Designing a helical binder against a PadR-family protein

A tryptophan in an exposed greasy patch is the most distinctive feature of this site. It belongs to the target, a putative PadR-family transcriptional regulator from Austwickia chelonae, and it has proline, valine and phenylalanine for neighbors, with arginines close by. The binder is a 91-residue helical miniprotein.

Target sequence: MFMKSGEYPEGWERVFLSYVTLRLLVTYPDDGNAVMTRLRNVGYRDLESSALYPLLKKMEKDGLITYQWGMPDQGPARRIFSLTDRGLEQVTRATERLNSVLSAMPFGEDESMGY

Starting binder sequence: DDDERRRLRALVRRDPRARRVFRRVSRASGGSISLERIERFFARRAAKLYEVFRAGFPGVDEPDLEEFLVEMMIWFARRYARRILRARRRQ

Computed backbone of the complex, before any changes:
């Protein structure tokens, strides 16, 4: 899912980064480099590791994600991040609440300025 | 929490960029929707979104979230103005 300039409000990348990261981990767990690649593929093309890794650390500290050491056949061990139950609950609730407010925004004729 | 919502509403209502777009919405409606009504509508929506983002979208500091919410209201207001104009042209 690629996003074009002007298709979304300015600043959305910064505000949504944590949310999109959690959404990617709902699909499947992954190491930090793979998460970075997945984020770039869905629209965070200029994303730097200096933005992502502190966020991953913060979300782990907040109990939203966790990691286990992955031991591939070749190459070094790496941290494989996955959602905790709290992380899944937070992203699910955030999705529901966001959709609720956005569905009420004025896009149709019946979206009058409810005064 | 209530103070922050009140602050967010004032922020949106006073932002010069937002006011410019809100005037465009009013003009697009032929004046049937007053500027004050449009300002109140978008200010209330920004306050609701603030609570959603604060609770579920970590890692963003307060000034960045506030600026994003203003940008978001401008974004929606522009599209609303275009939709009003398109609807009027169909008649």
């Amino acid at each position: 899912m690629f996003m074009k300039s002007g298709e979304y409000p300015e600043g959305w990348e910064r505000v949504f980064l944590s949310y999109v990261t959690l959404r990617l981990l709902v699909t499947y767990p992954d190491d930090g480099n793979a998460v970075m690649t997945r984020l770039r593929n869905v629209g965070y093309r200029d994303l730097e590791s200096s933005a992502l890794y502190p966020l991953l650390k913060k979300m782990e500290k907040d109990g939203l994600i966790t990691y286990q050491w992955g031991m591939p056949d070749q190459g070094p061990a790496r941290r494989i991040f996955s959602l905790t139950d709290r992380g899944l609950e937070q992203v699910t609730r955030a999705t529901e609440r966001l959709n609720s407010v956005l569905s009420a925004m004025p896009f149709g004729e019946d979206e009058s300025m409810g005064y | 929490d209530d103070d922050e919502r009140r602050r967010l509403r004032a922020l949106v209502r006073r932002d010069p960029r937002a006011r410019r777009v809100f005037r465009r919405v009013s003009r697009a409606s032929g004046g049937s929707i007053s500027l004050e009504r449009i300002e109140r509508f978008f200010a209330r929506r920004a306050a609701k979104l603030y609570e959603v983002f604060r609770a579920g979208f970590p890692g963003v500091d307060e000034p960045d979230l506030e600026e994003f919410l203003v940008e978001m209201m401008i974004w929606f207001a522009r599209r609303y103005a275009r939709r009003i104009l398109r609807a009027r042209r169909r008649q």

The tryptophan is the target's Trp12. In the starting pose the binder's Phe68, on helix 4, packed against it and against Pro9, Gly11, Val15 and Phe16. Helix 3 and the loop after it covered a second stretch, from Gln90 to Met105.

All structures and all gains or losses below were computed by a structure prediction model, not measured; whether any design really binds is unknown. Each mutant was built on the reference, the best design so far, and replaced it only if predicted to be better. Otherwise its substitutions were dropped.

1. The first mutant carried isoleucine in place of Val52, leucine in place of Pro58 and alanine in place of Phe76. Val52 had packed on the target's Arg97 and Leu98, and Phe76 on Leu102, Met105 and Phe107. Pro58, in the loop, had packed on Ser18 and made a backbone hydrogen bond to it. Together the substitutions were likely strongly detrimental to binding the target. The model found no reliable placement for the binder, so no new contacts explain the loss.

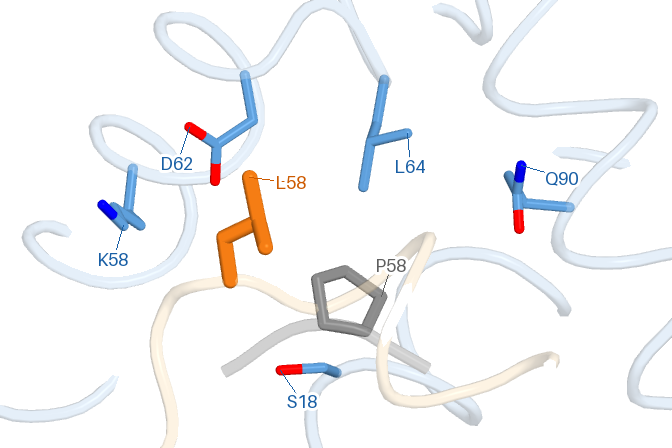
Leucine in place of Pro58, with the old side chain gray, the new one orange and target residues, including Ser18, Lys58 and Leu64, blue. The close-ups each come from a single predicted structure, whose polar contacts are dashed; the description keeps to bonds found in a majority of the models.

2. The second mutant had valine in place of Ile38, leucine in place of Phe57 and lysine in place of Arg79. Ile38 had no steady target contact. Phe57 had packed on Phe16, Tyr19 and Ala94, and the Arg79 side chain had hydrogen-bonded to the backbone of Gly6. From what the model said, this set likely diminished binding by a large margin. Again no dependable pose emerged. Leucine's lack of an aromatic ring beside Phe16 and Tyr19 may have contributed.

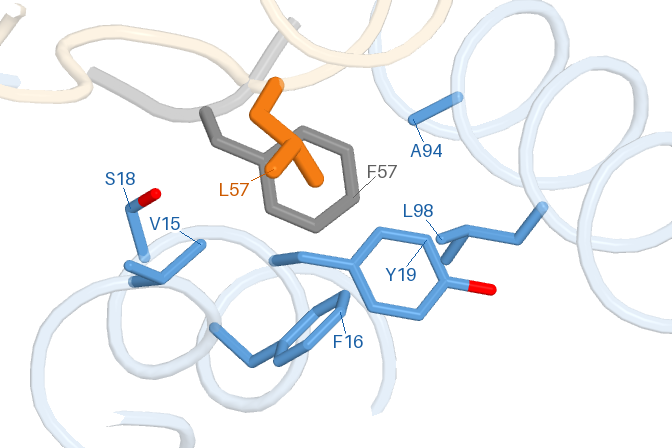
Leucine in place of Phe57, near the target's Phe16, Tyr19 and Ala94.

3. Next came asparagine in place of Phe42, histidine in place of Phe53 and tyrosine in place of Gly56, all on helix 3. Phe42 had packed on Met105, and Phe53 on Val15, Phe16 and Leu98; Gly56 had only grazed Gln90 and Ala94. Were the binder to take on all three, the predicted result would be a loss of binding. Tyr56 gained packing on Gln90, Arg93 and Ala94 and a backbone hydrogen bond to Gln90, but Asn42 made only slight contact with Phe107, and His53 lost Leu98. Polar groups replacing two phenylalanines in greasy surroundings may account for it.

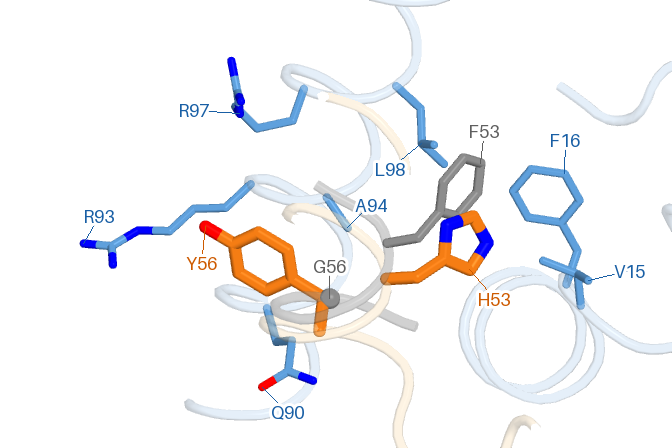
Histidine in place of Phe53 and tyrosine in place of Gly56, near the target's Val15, Phe16, Gln90 and Arg93.

4. The fourth mutant put histidine in place of Phe57, leucine in place of Trp75 and valine in place of Phe76. Phe57 and Phe76 had the contacts already described; Trp75, on helix 4, had packed on Glu7, Tyr8 and Pro9. What this trio produced, where the target was concerned, was much weaker predicted binding, with no trustworthy pose. All three replacements were smaller than the aromatic residues they displaced, which may have left the surface poorly filled.

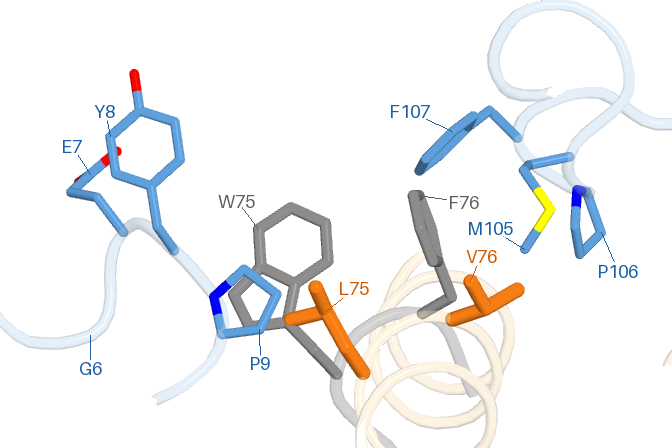
Leucine in place of Trp75 and valine in place of Phe76, laid onto the earlier design's pose near the target's Tyr8, Pro9 and Met105.

5. Here isoleucine replaced both Val52 and Phe53, and aspartate stood in place of Gly56. Val52 had touched Arg97 and Leu98; Phe53, Val15, Phe16 and Leu98; Gly56, almost nothing. With these substitutions in the sequence, affinity was predicted to be higher, and all three were carried into the new reference. Ile52 kept its predecessor's contacts, while Ile53 kept only Val15. Asp56 formed salt bridges with Arg93 and Arg97, packed on Gln90 and Ala94, and made a backbone hydrogen bond to Gln90. Its negative charge beside two arginines is a plausible reason, though the three were not separated.

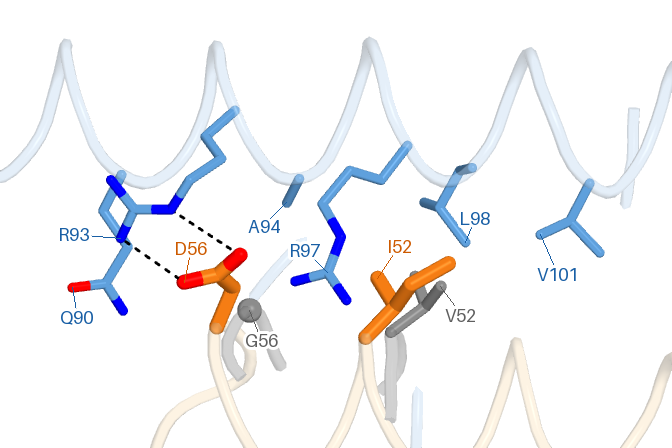
Isoleucine in place of Val52 and aspartate in place of Gly56, near the target's Gln90, Arg93, Arg97 and Leu98.

6. This mutant had methionine in place of Ile33, tryptophan in place of Arg44 and leucine in place of Ile53. The old residues had packed on Met113, Tyr115 and Val15, respectively. The combination was likely, relative to the reference, highly detrimental to binding the target. Met33 moved to Phe107, Trp44 found no steady partner, and Leu53 touched both Val15 and Phe16. These contacts do not explain so large a drop.

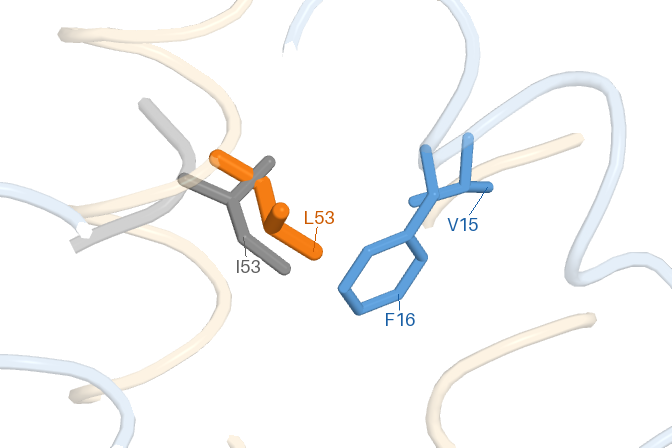
Leucine in place of Ile53, near the target's Val15 and Phe16.

7. The substitutions were proline in place of Asp56, asparagine in place of Pro58 and glycine in place of Phe76. Asp56 had its arginine salt bridges; Pro58 by now packed on Ser18, Leu22, Met59 and Leu64 and kept its backbone hydrogen bond to Ser18; Phe76 packed on Met105 and Phe107. From what the model said, the set likely diminished binding severely, and no confident placement remained. Proline cannot supply the charge that had paired with the arginines, one possible factor.

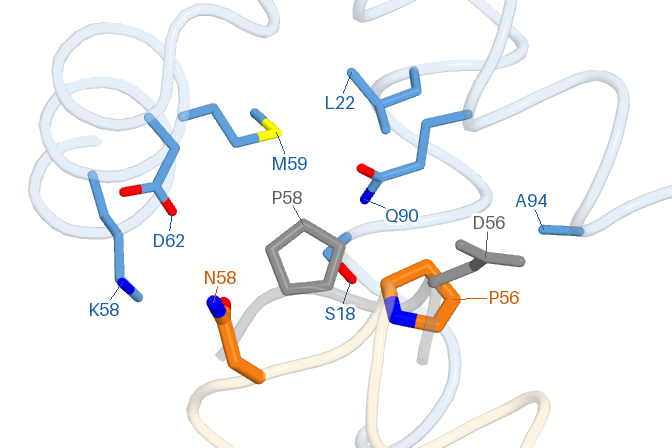
Asparagine in place of Pro58 and proline in place of Asp56, near the target's Ser18, Met59 and Gln90.

8. Alanine came in place of Arg37, and methionine in place of both Phe41 and Phe57. Arg37 had packed on Tyr115, Phe41 on Pro106, Ser112 and Met113, and Phe57 on Phe16, Tyr19 and Leu98. Were the binder to adopt these, a loss of binding would be expected. Met57 kept every listed contact, but Ala37 had none and Met41 only brushed Pro106. The thinner packing at position 41 may have mattered.

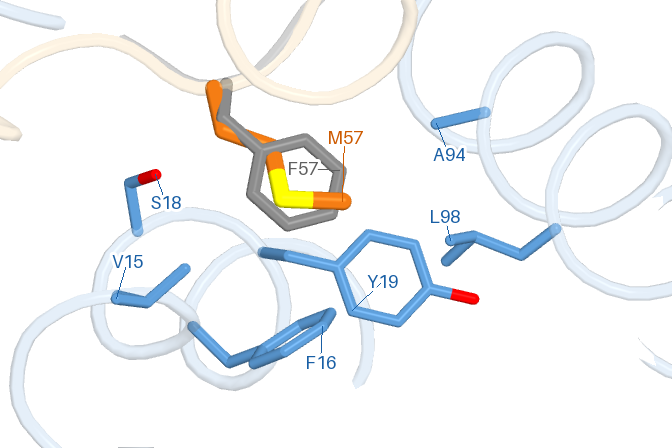
Methionine in place of Phe57, near the target's Phe16, Tyr19 and Leu98.

9. The ninth mutant had leucine in place of Asp56, methionine in place of Phe57 and glutamate in place of Asp64. Asp56 and Phe57 had the contacts given above, and Asp64 had a salt bridge with Arg14. What these produced was weaker predicted binding. Glu64 kept the salt bridge, Met57 kept its packing, and Leu56 kept the backbone hydrogen bond to Gln90. Leucine has no charge, however, so the pairing with Arg93 and Arg97 was gone, a likely contributor.

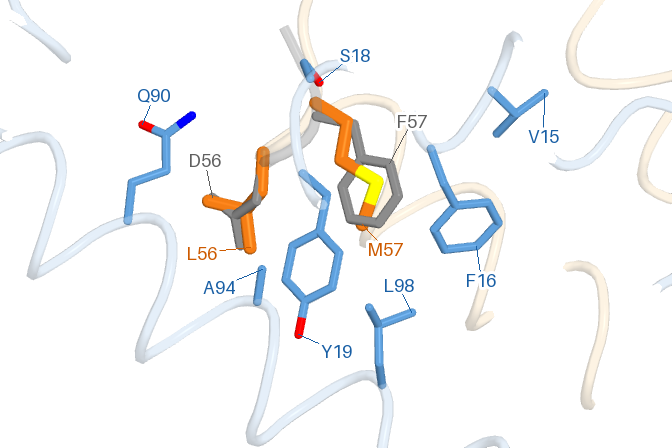
Methionine in place of Phe57 and leucine in place of Asp56, near the target's Phe16, Tyr19, Gln90 and Ala94.

10. Tyrosine in place of Ala55, isoleucine in place of Leu65 and leucine in place of Glu67 made up this mutant. Ala55 had grazed Gln90 and Arg97, Leu65 had grazed Val15, and Glu67 had a salt bridge with Arg14. With all three in place, affinity was predicted to be essentially unchanged, and the reference stayed. Tyr55 and Ile65 still made only slight contact, and Leu67 made none. Arg14 probably tolerated the loss because Asp64 could still pair with it.

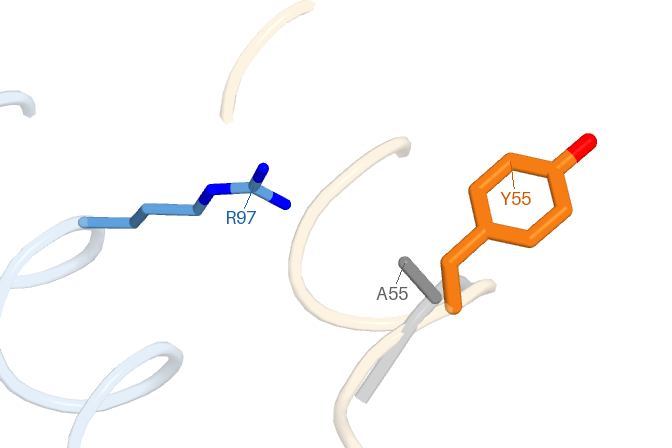
Tyrosine in place of Ala55, near the target's Arg97.

11. Valine in place of Arg40, glutamate in place of Ile52 and glutamine in place of Asp56 were tried together. Arg40 had packed on Tyr115, Ile52 on Arg97 and Leu98, and Asp56 had its salt bridges. The set was likely very detrimental to binding the target, and the pose could not be trusted. Glutamine is polar but uncharged, so it could not replace aspartate's pairing with the arginines.

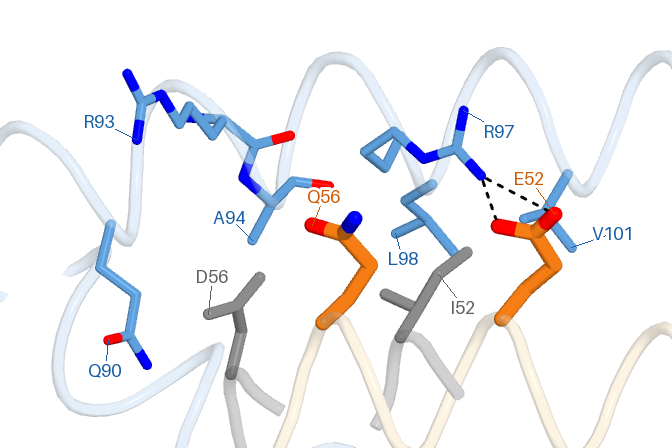
Glutamine in place of Asp56 and glutamate in place of Ile52, near the target's Gln90, Arg93, Arg97 and Leu98.

12. Serine replaced both Asp56 and Phe68, and aspartate stood in place of Met72. Phe68 had covered Trp12 and its neighbors, and Met72 had packed on Pro9. From what the model said, these substitutions likely diminished binding greatly. The pose shifted. The Asp72 side chain hydrogen-bonded to the backbone of Gly11 and Trp12, but Ser56 and Ser68 made only faint contacts. Serine is probably too small and polar to fill the place of Phe68.

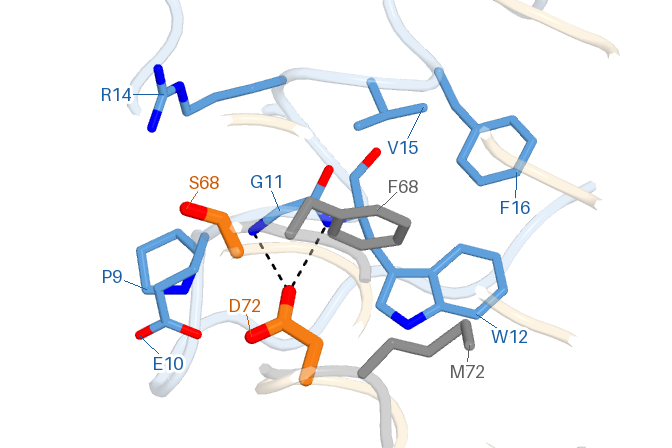
Serine in place of Phe68 and aspartate in place of Met72, near the target's Pro9, Gly11, Trp12 and Phe16.

13. This mutant combined glycine in place of Arg37, tyrosine in place of Phe41 and glutamine in place of Leu65. The old residues had packed on Tyr115; on Pro106, Ser112 and Met113; and, faintly, on Val15. Were the binder to take them on, a large loss of binding would be predicted. Tyr41 turned to Met105 and Phe107, while Gly37 and Gln65 had no steady contact. The pose moved, and Asp56 lost its backbone hydrogen bond to Gln90. The contacts do not show which substitution was responsible.

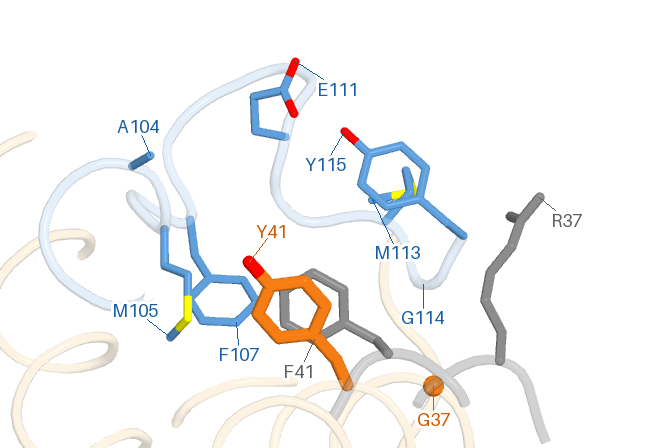
Tyrosine in place of Phe41 and glycine in place of Arg37, near the target's Met105, Phe107, Met113 and Tyr115.

14. Histidine in place of Ala55, tyrosine in place of Asp56 and tryptophan in place of Val60 came next. Ala55 had made slight contacts, Asp56 its salt bridges, and Val60 had packed on Val15. What they produced was far weaker predicted binding. Tyr56 still packed on Gln90, Arg93 and Ala94, but Trp60 scarcely met Val15, and Pro58 lost Ser18. The missing negative charge at position 56 may again have counted.

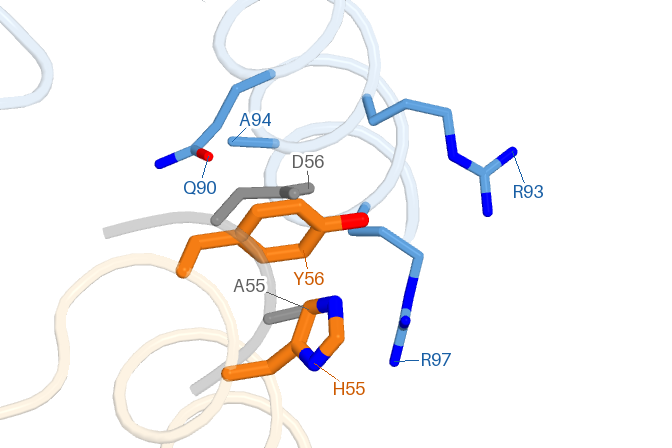
Tyrosine in place of Asp56 and histidine in place of Ala55, near the target's Gln90, Arg93, Ala94 and Arg97.

15. Lysine in place of Arg40, methionine in place of Phe57 and histidine in place of Phe68 followed. Arg40 had packed on Tyr115, Phe57 on Phe16, Tyr19 and Leu98, and Phe68 on the Trp12 patch. With these in the sequence, affinity was predicted to be much lower. Met57 kept its contacts, Lys40 had none, and His68 held only Gly11 and Val15 as the pose shifted. Histidine's greater polarity probably suited the greasy patch less well.

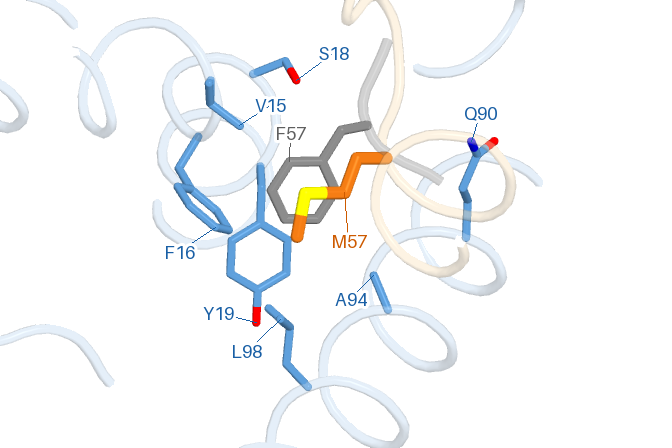
Methionine in place of Phe57, near the target's Phe16, Tyr19 and Leu98.

16. The next mutant placed arginine at two positions, in place of Phe41 and Met72, and tyrosine in place of Phe57. Phe41 had packed on Pro106, Ser112 and Met113, Met72 on Pro9, and Phe57 on Phe16, Tyr19 and Leu98. The trio was likely, relative to the reference, strongly detrimental to binding the target. No settled pose appeared. Two positive charges set against largely nonpolar surface may be part of the reason.

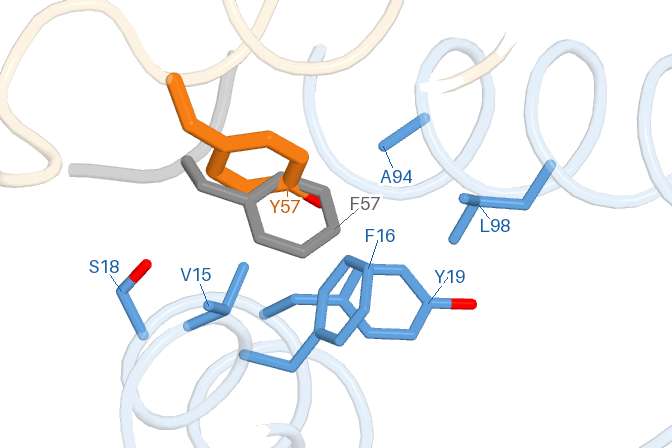
Tyrosine in place of Phe57, near the target's Phe16, Tyr19 and Leu98.

17. The last mutant had leucine in place of Pro58, phenylalanine in place of Met72 and alanine in place of Phe76. Pro58 had packed on Ser18, Leu22, Met59 and Leu64, with its backbone hydrogen bond to Ser18; Met72 had packed on Pro9, and Phe76 on Met105 and Phe107. From what the model said, the set likely enhanced binding, and all three became part of the reference. Leu58 kept the hydrogen bond and packed on Lys58 and Met59, Phe72 stayed on Pro9, and Ala76 touched nothing steadily. An aromatic ring against Pro9 may have helped, but the contacts do not settle it. Leu58 and Ala76 had also been in the failed first mutant, so their effect appears to depend on the rest of the sequence.

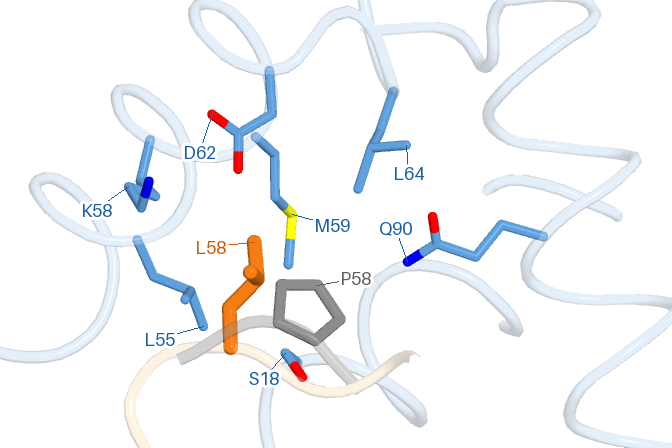
Leucine in place of Pro58, near the target's Ser18, Lys58, Met59 and Leu64.

This last mutant was the best design overall, and its predicted binding was far better than the start's. It differs by six substitutions: Ile52, Ile53, Asp56, Leu58, Phe72 and Ala76.

Final binder sequence: DDDERRRLRALVRRDPRARRVFRRVSRASGGSISLERIERFFARRAAKLYEIIRADFLGVDEPDLEEFLVEFMIWAARRYARRILRARRRQ

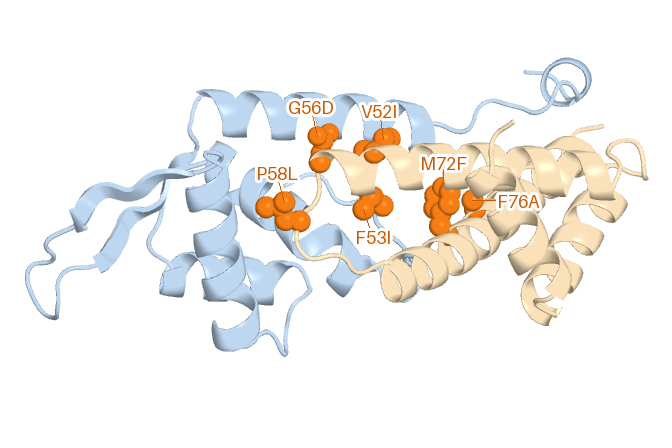
The whole final complex, with the target pale blue, the binder pale orange and the side chains that differ from the start shown as orange spheres.

What this target wants from a binder

The predictions favor a greasy, largely aromatic face on helix 4. Phe68 covers Trp12, Pro9, Val15 and Phe16, and both polar replacements came with large predicted losses. Phe72 and Trp75 add packing around Pro9; charged residues at position 72 appeared only in losing mutants.

On helix 3, the predictions favor aspartate at position 56, facing Arg93. Proline, leucine, glutamine, serine and tyrosine there all accompanied losses, though always alongside other substitutions. Isoleucine suits position 52, near Arg97 and Leu98, and position 53, near Val15.

In the loop, phenylalanine is the safest choice at position 57: leucine, histidine, methionine and tyrosine all came with losses, although methionine kept the contacts. Position 58 needs its backbone hydrogen bond to Ser18, and leucine served there in the final sequence. Asp64 should keep its negative charge for Arg14, while Glu67 seems dispensable.

The predictions advise against polar or charged side chains over the Trp12 patch and against giving up the negative charge beside Arg93. Since substitutions were always made in threes, each lesson about a single position remains an inference.